# Mutating a nanobody at its interface with acetyl-CoA carboxylase

The target was acetyl-CoA carboxylase from Lactobacillaceae.

Target sequence: MNKDLDVIVSRISLLFKRISYTQYWIEVVNDKYDKSYNVFFCQQKKGSHLRSTPVHKIDEYKLEYLEEVITGFRKQSNLTIKYVGFTGEVWPNSQKKIQWEKNHLE

Starting nanobody, numbered sequentially along the chain: EVQLVESGGGLVQPGGSLRLSCAASGFTIWFYYMSWVRQAPGKGLEWIGEIHWDGTLRYNPSLQSLVTISRDNSKNTLYLQMNSLRAEDTATYYCARSRHFHHQFDLWGQGTTVTVSS

This is the structural model for those sequences.
Amino acid sequence: MNKDLDVIVSRISLLFKRISYTQYWIEVVNDKYDKSYNVFFCQQKKGSHLRSTPVHKIDEYKLEYLEEVITGFRKQSNLTIKYVGFTGEVWPNSQKKIQWEKNHLE
Amino acid sequence: EVQLVESGGGLVQPGGSLRLSCAASGFTIWFYYMSWVRQAPGKGLEWIGEIHWDGTLRYNPSLQSLVTISRDNSKNTLYLQMNSLRAEDTATYYCARSRHFHHQFDLWGQGTTVTVSS
Repeated sequence: MNKDLDVIVSRISLLFKRISYTQYWIEVVNDKYDKSYNVFFCQQKKGSHLRSTPVHKIDEYKLEYLEEVITGFRKQSNLTIKYVGFTGEVWPNSQKKIQWEKNHLE
Repeated sequence: EVQLVESGGGLVQPGGSLRLSCAASGFTIWFYYMSWVRQAPGKGLEWIGEIHWDGTLRYNPSLQSLVTISRDNSKNTLYLQMNSLRAEDTATYYCARSRHFHHQFDLWGQGTTVTVSS
């Protein structure tokens, strides 16, 4: 079991409360200065300011590792993931461009 | 309604110590990178250090032996402890906030002035 994934899933479950008129998403930030991937849980109720809560810092600074964590997360959650600081980068296994994806039905 | 207010500046003798405070309102400081930055008269901005939202500390290597950054989450307040002060430490001291990236500050305090004089 991936320890970083466990922490992320656990902390999001404590923060995620279904509130009317509220958007929820995850931000994954490529911190090239600290050499880490930082995970934030974001929520914004209509008419209110964005609330951004840091969830976890992934110190294993390899895209292959991050891809493993993200793949595992998507098996457990349908939350939108936005990527910040990954301009021009590609997932090592899937070879897909790392970019924000809109919510859509699957 | 979102602001940072520094306090604790003043006149101090060389070799002395001083603790600066930065009270935050309208947001939770431990959700952000919080930094101390100073500007000596006639000089540019000099980054002193930060406390990561995870609690990890990082300092400007040239100042690391002189300063300690801490925060008190119950008071939503950031601190800068300065020791063995020298005349060259005379400056206006600011606290600053950033969200995603180090040193990309989106909120600044008005500053508090420290004068080190014999």

Every structure and binding outcome here was predicted by computation, and nothing was measured.

## CDR3 and the neighboring loops

The first design, H52N+H100Y, ranked worse than the starting nanobody, which remained the baseline. In CDR3, H100 had formed a hydrogen bond with target E27 while resting against target V29, F40 and V84. In CDR2, H52 had only grazed target D34 and K57. Histidine combines a compact ring with polar nitrogens, which may suit a hydrophobic patch bordered by an acid. The variant could not be placed reliably on the target, however, and neither mutation could be blamed alone.

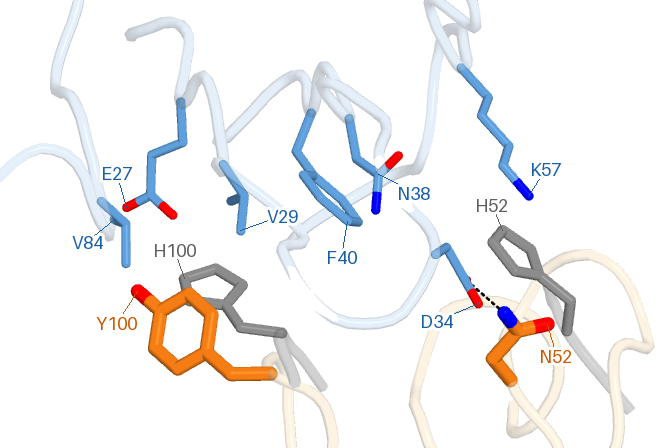
H52N+H100Y near target E27, V29, D34, F40, K57 and V84, with old side chains in gray, new ones in orange and target residues in blue. Here and below, any dashes link polar atoms that lie close in one sampled model; a bond that most other predictions lack is treated as absent in the text.

Y33R+H100N came out far behind in the prediction. The binder's Y33, in CDR1, had made hydrogen bonds to target D31 and N38. Arginine replaced its rigid ring with a flexible, charged chain, while asparagine at position 100 offered less surface to the hydrophobic patch. Either change might explain why no convincing binding position emerged.

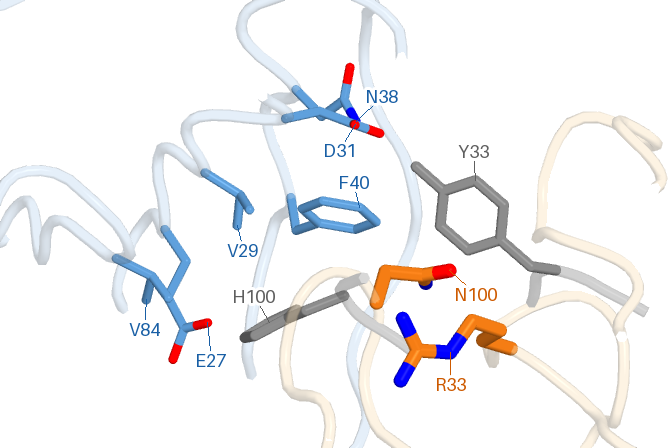
Y33R+H100N with target E27, V29, D31, N38, F40 and V84.

With T56N+F101M, the nanobody was predicted to bind much more tightly, and both mutations entered the baseline. In CDR2, T56 had lacked a stable contact, whereas N56 brushed target K57. In CDR3, M101 lay against target V29 and V84, just as F101 had. A flexible methionine may fit these branched side chains more comfortably than a rigid ring, although this design could not separate the two mutations.

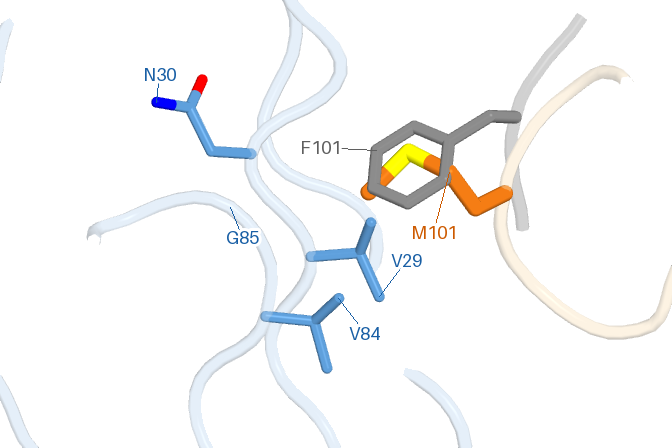
F101M beside target V29, N30, V84 and G85.

## Around the target's D31 to N38 stretch and K57

The CDR2 mutation E50R was computed to be highly unfavorable. E50 had made only glancing contact with target Y33, and in the starting design it had sat close to the like charge of target D34. A positive residue might therefore have seemed a good match, yet the arginine variant had no dependable pose. The sparse contacts did not explain so large a loss.

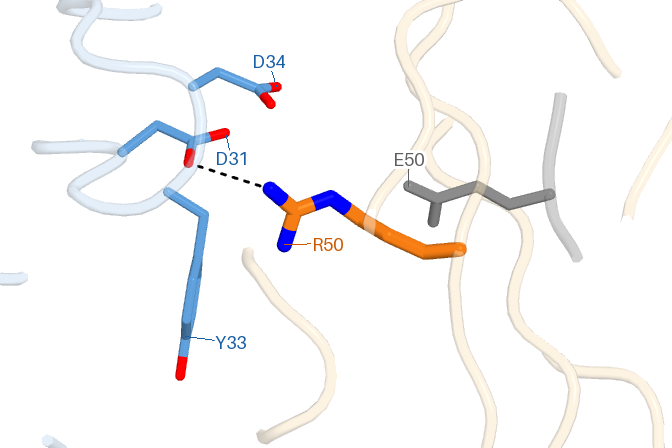
E50R near target D31, Y33 and D34.

Y33N, in the binder's CDR1, ranked far worse than the baseline. The tyrosine had been hydrogen-bonded to target N38, and without it the placement of the nanobody became uncertain. Asparagine can also form hydrogen bonds, but it is much shorter. This single mutation suggested that the reach or bulk of the aromatic ring mattered, in keeping with the earlier design containing Y33R.

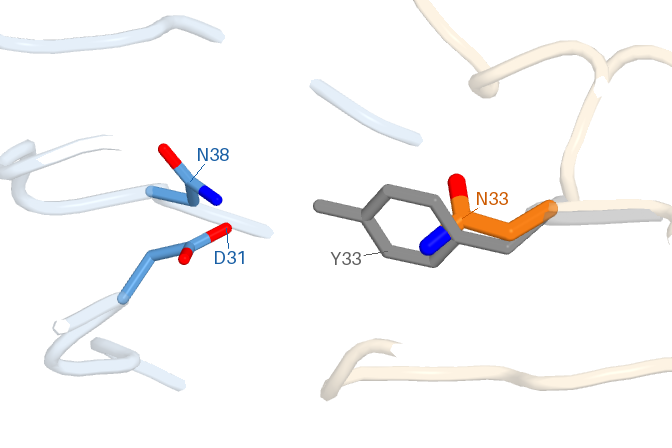
The binder's Y33N mutation with target D31 and N38.

The next design, H52N+H102Y, was predicted to bind far more weakly. In the baseline model used for this comparison, H52 formed a hydrogen bond with target D34, while H102 in CDR3 bonded to target D31 and D34 and leaned on target Y33. The variant yielded no trustworthy complex. Tyrosine may have been too long to preserve the histidine's bonds to this acidic region, but H52N could also have contributed.

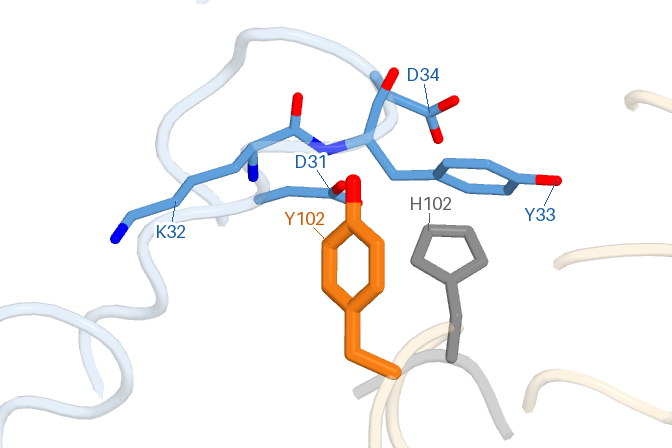
H102Y near target D31, K32, Y33 and D34, with the variant laid onto the earlier design's pose.

W53V+D54Q changed adjacent CDR2 residues and came out far behind in the prediction. W53 had spread across target N38, F40 and P54, and D54 had formed a salt bridge with target K57. Valine cannot cover the area of a tryptophan, and glutamine carries no charge. The pair thus gave up both surface and electrostatic attraction, but with the new pose unresolved, the cost of each was unknown.

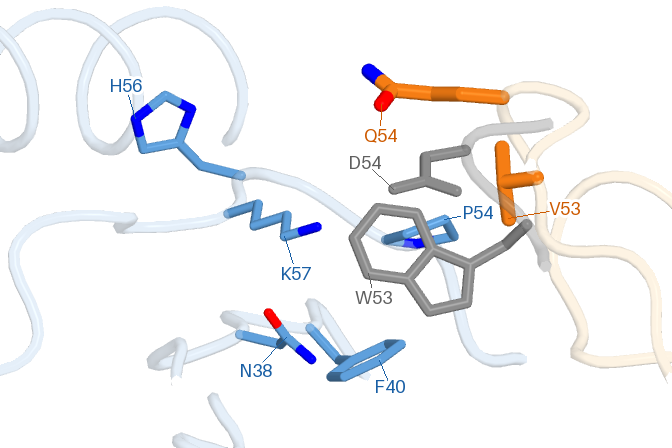
W53V+D54Q superimposed on the earlier design's pose, with target N38, F40, P54, H56 and K57.

E50I, also in CDR2, ranked far worse. The glutamate's light touch on target Y33 gave way to a model with no well-defined binding position. Since a positive and a hydrophobic replacement had both fared badly, E50 may have helped to organize the nanobody's own loops, a role that target contacts would not reveal.

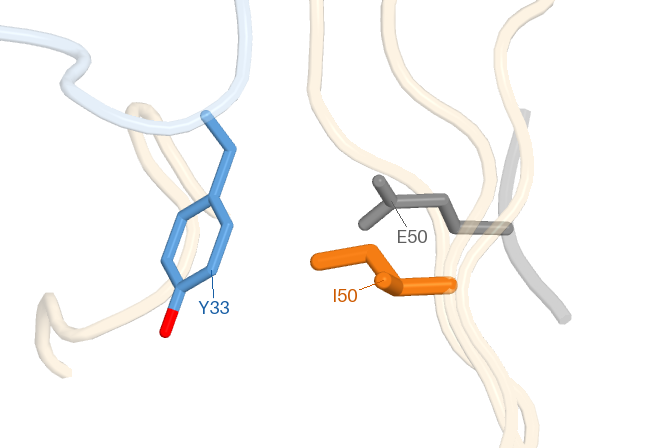
E50I next to target Y33.

## CDR1 and CDR3 along the target's strands

F31D, in CDR1, was computed to be favorable and joined T56N and F101M in the baseline. The phenylalanine had rested on target T53 and P54, whereas the aspartate kept only the contact with P54. The contacts alone did not account for the gain. One possibility is that this position was partly exposed to water, where a small charged group is easier to accommodate than a hydrophobic ring.

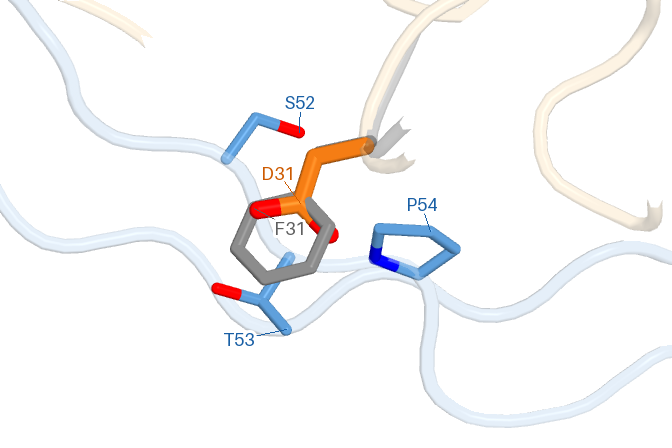
F31D beside target S52, T53 and P54.

The CDR3 mutation S98A left the ranking essentially unchanged and was not carried forward. Neither serine nor alanine engaged the target consistently, so the hydroxyl appeared dispensable. Elsewhere, a hydrogen bond appeared between the binder's H52 and target D34, with no evident net benefit.

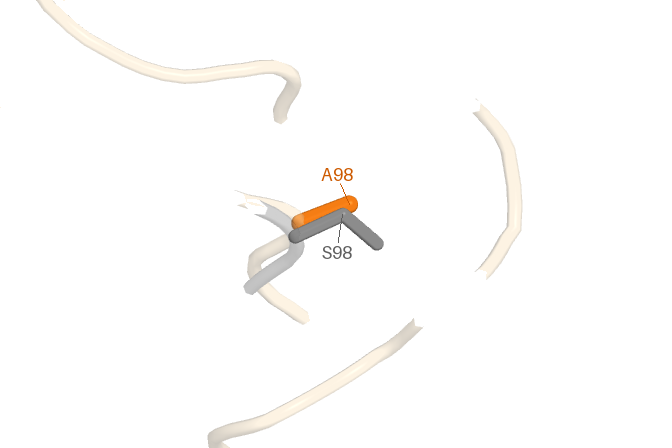
S98A, with no target residue close enough to be drawn.

R99H+H100F, further along CDR3, was predicted to bind much more weakly. R99 had formed a salt bridge with target E27 and lain along target L50 and S52. H99 still met L50 and made a hydrogen bond to S52, but the salt bridge was gone. F100 touched target E27, V29, F40 and S52, yet lacked the histidine's hydrogen bond to E27 and its contact with target V84. The binder's M101 also lost its contact with target V29. A plausible reading is that E27 was left covered without its polar partners, a cost that nonpolar contact could not repay.

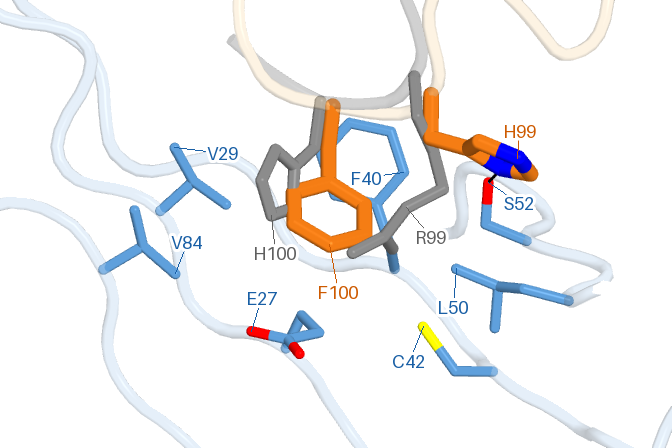
R99H+H100F among target E27, V29, F40, L50, S52 and V84.

## Peripheral contacts in CDR2 and CDR1

H52S came out ahead in the prediction and became part of the baseline. This CDR2 histidine had only skimmed target D34, and the serine made no lasting target contact. The binder's D54 now lay near target D34, and its R58 near target K57, but these like-charge pairings offered no explanation for an improvement. The smaller side chain may have relieved crowding. Asparagine had been tried here only alongside other mutations, so its own effect remained unknown.

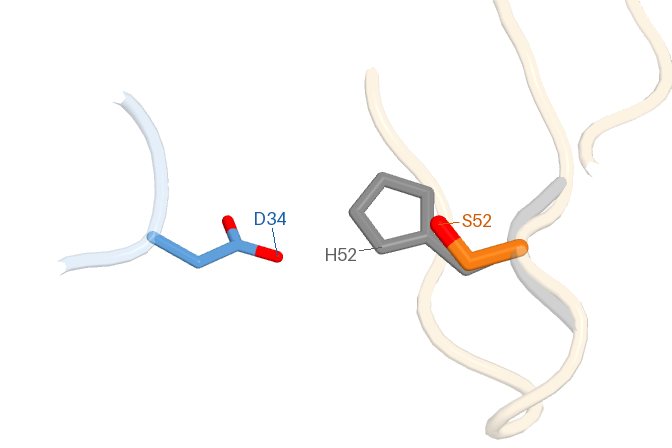
The binder's H52S mutation near target D34.

In CDR1, Y32W ranked far worse than the new baseline. Both tyrosine and tryptophan made only marginal contact with target L50 and S52, while the binder's M101 shifted from target V29 to V84. The larger ring may have disturbed the neighboring CDR3, although these modest contact changes left the size of the loss unexplained.

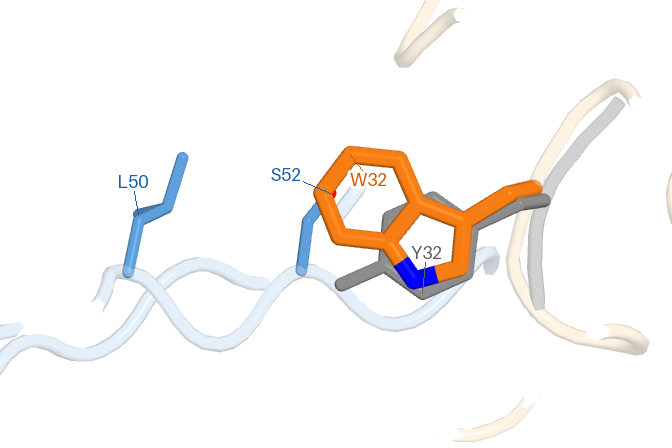
Y32W beside target L50 and S52.

## The patch around target V29 and V84

M101F restored the original CDR3 residue and was computed to be unfavorable. Methionine had contacted target V29, whereas phenylalanine reached both V29 and V84, and the binder's Y33 gained a hydrogen bond to target D31. Additional contacts therefore did not guarantee a better prediction. By isolating position 101, this design supported the idea that methionine had contributed to the earlier gain from T56N+F101M, perhaps through a more adaptable fit.

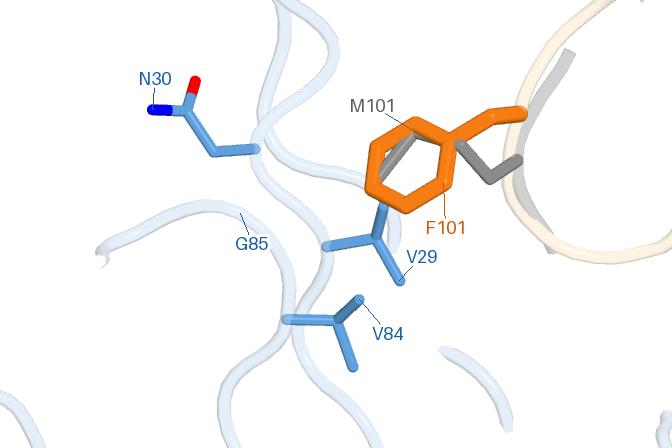
M101F with target V29, N30, V84 and G85.

For H100Y+M101F, the prediction was much weaker binding. Y100 retained the hydrogen bond to target E27 and the contacts with target V29 and F40, but lost target V84. F101 again met both valines, and the binder's Y33 again bonded to target D31. Elsewhere, R99 lost its salt bridge to target E27, framework residue V2 left target H49, and D54 no longer sat near target D34. The loss exceeded that from M101F alone, suggesting that the larger ring at position 100 added a cost, possibly by displacing R99.

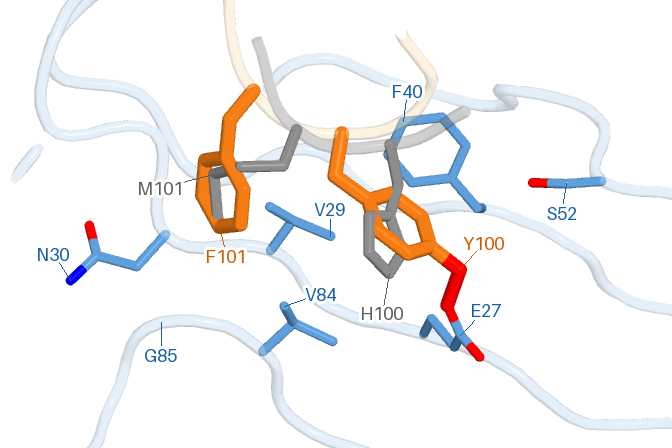
H100Y+M101F among target E27, V29, F40, S52 and V84.

## The acidic loop around target D34

D54W, in CDR2, ranked about level with the baseline and was not adopted. The aspartate had been in a mixed environment, bridging to target K57 while close to the negative target D34. Tryptophan lay against both residues without carrying a charge. The binder's R58 gained a hydrogen bond to target Y33 and moved away from K57, and R99 gained one to target S52. Meanwhile, V2 lost target H49, and M101 traded target V29 for V84. New contacts and reduced repulsion may have roughly offset the missing salt bridge. This tolerance also hinted that W53V had been the costlier part of W53V+D54Q.

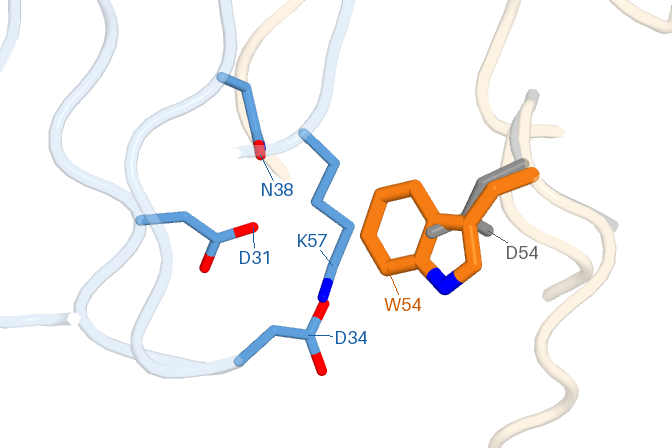
D54W near target D31, D34, N38 and K57.

The CDR3 mutation H102W fell far behind in the prediction. Histidine had formed a hydrogen bond with target D31 and nestled against target Y33, whereas tryptophan held no stable contact. The like-charge approach of the binder's R58 to target K57 disappeared, but this did not rescue the design. Together with the earlier design containing H102Y, the result suggested that this site suited a small polar ring better than a large aromatic one.

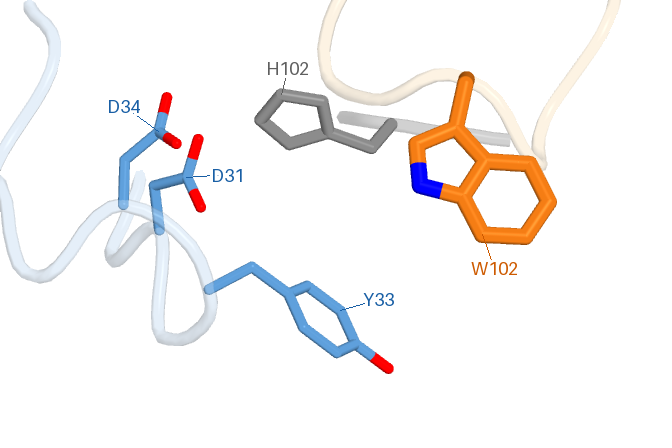
H102W with target D31, Y33 and D34.

## The interface as a whole

The best design overall carried F31D+H52S+T56N+F101M. It ranked far better than the starting nanobody, and its interface was predicted with confidence.

Final sequence: EVQLVESGGGLVQPGGSLRLSCAASGFTIWDYYMSWVRQAPGKGLEWIGEISWDGNLRYNPSLQSLVTISRDNSKNTLYLQMNSLRAEDTATYYCARSRHMHHQFDLWGQGTTVTVSS

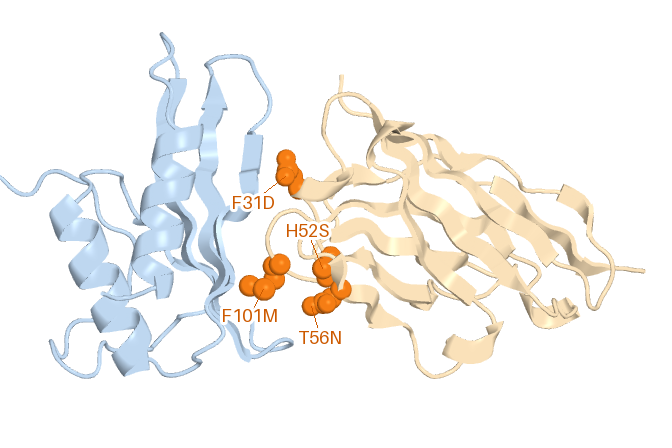
The whole final complex, with the target in pale blue, the binder in pale orange and the side chains that differ from the start as orange spheres.

The predictions favored a CDR3 that served both the acidic and the hydrophobic parts of the site. A positive R99 and a compact, hydrogen-bonding H100 partnered target E27, with H100 also covering target V29, F40 and V84. A flexible, hydrophobic M101 met target V29, and the small polar ring of H102 engaged target D31 and Y33.

In the other loops, the favored binder had a tyrosine at position 33 reaching target N38, a broad aromatic W53 over target F40 and P54, and glutamate at position 50 despite its sparse contacts. R58 paired with target D34 but was never varied. Small polar residues were preferred at binder positions 31 and 52, position 54 accepted either aspartate or tryptophan, and the separate value of N56 was unresolved.

The predictions argued against larger rings at binder positions 32, 100 and 102, phenylalanine at 101, replacing the binder's E50 or Y33, and leaving target E27 without its polar partners.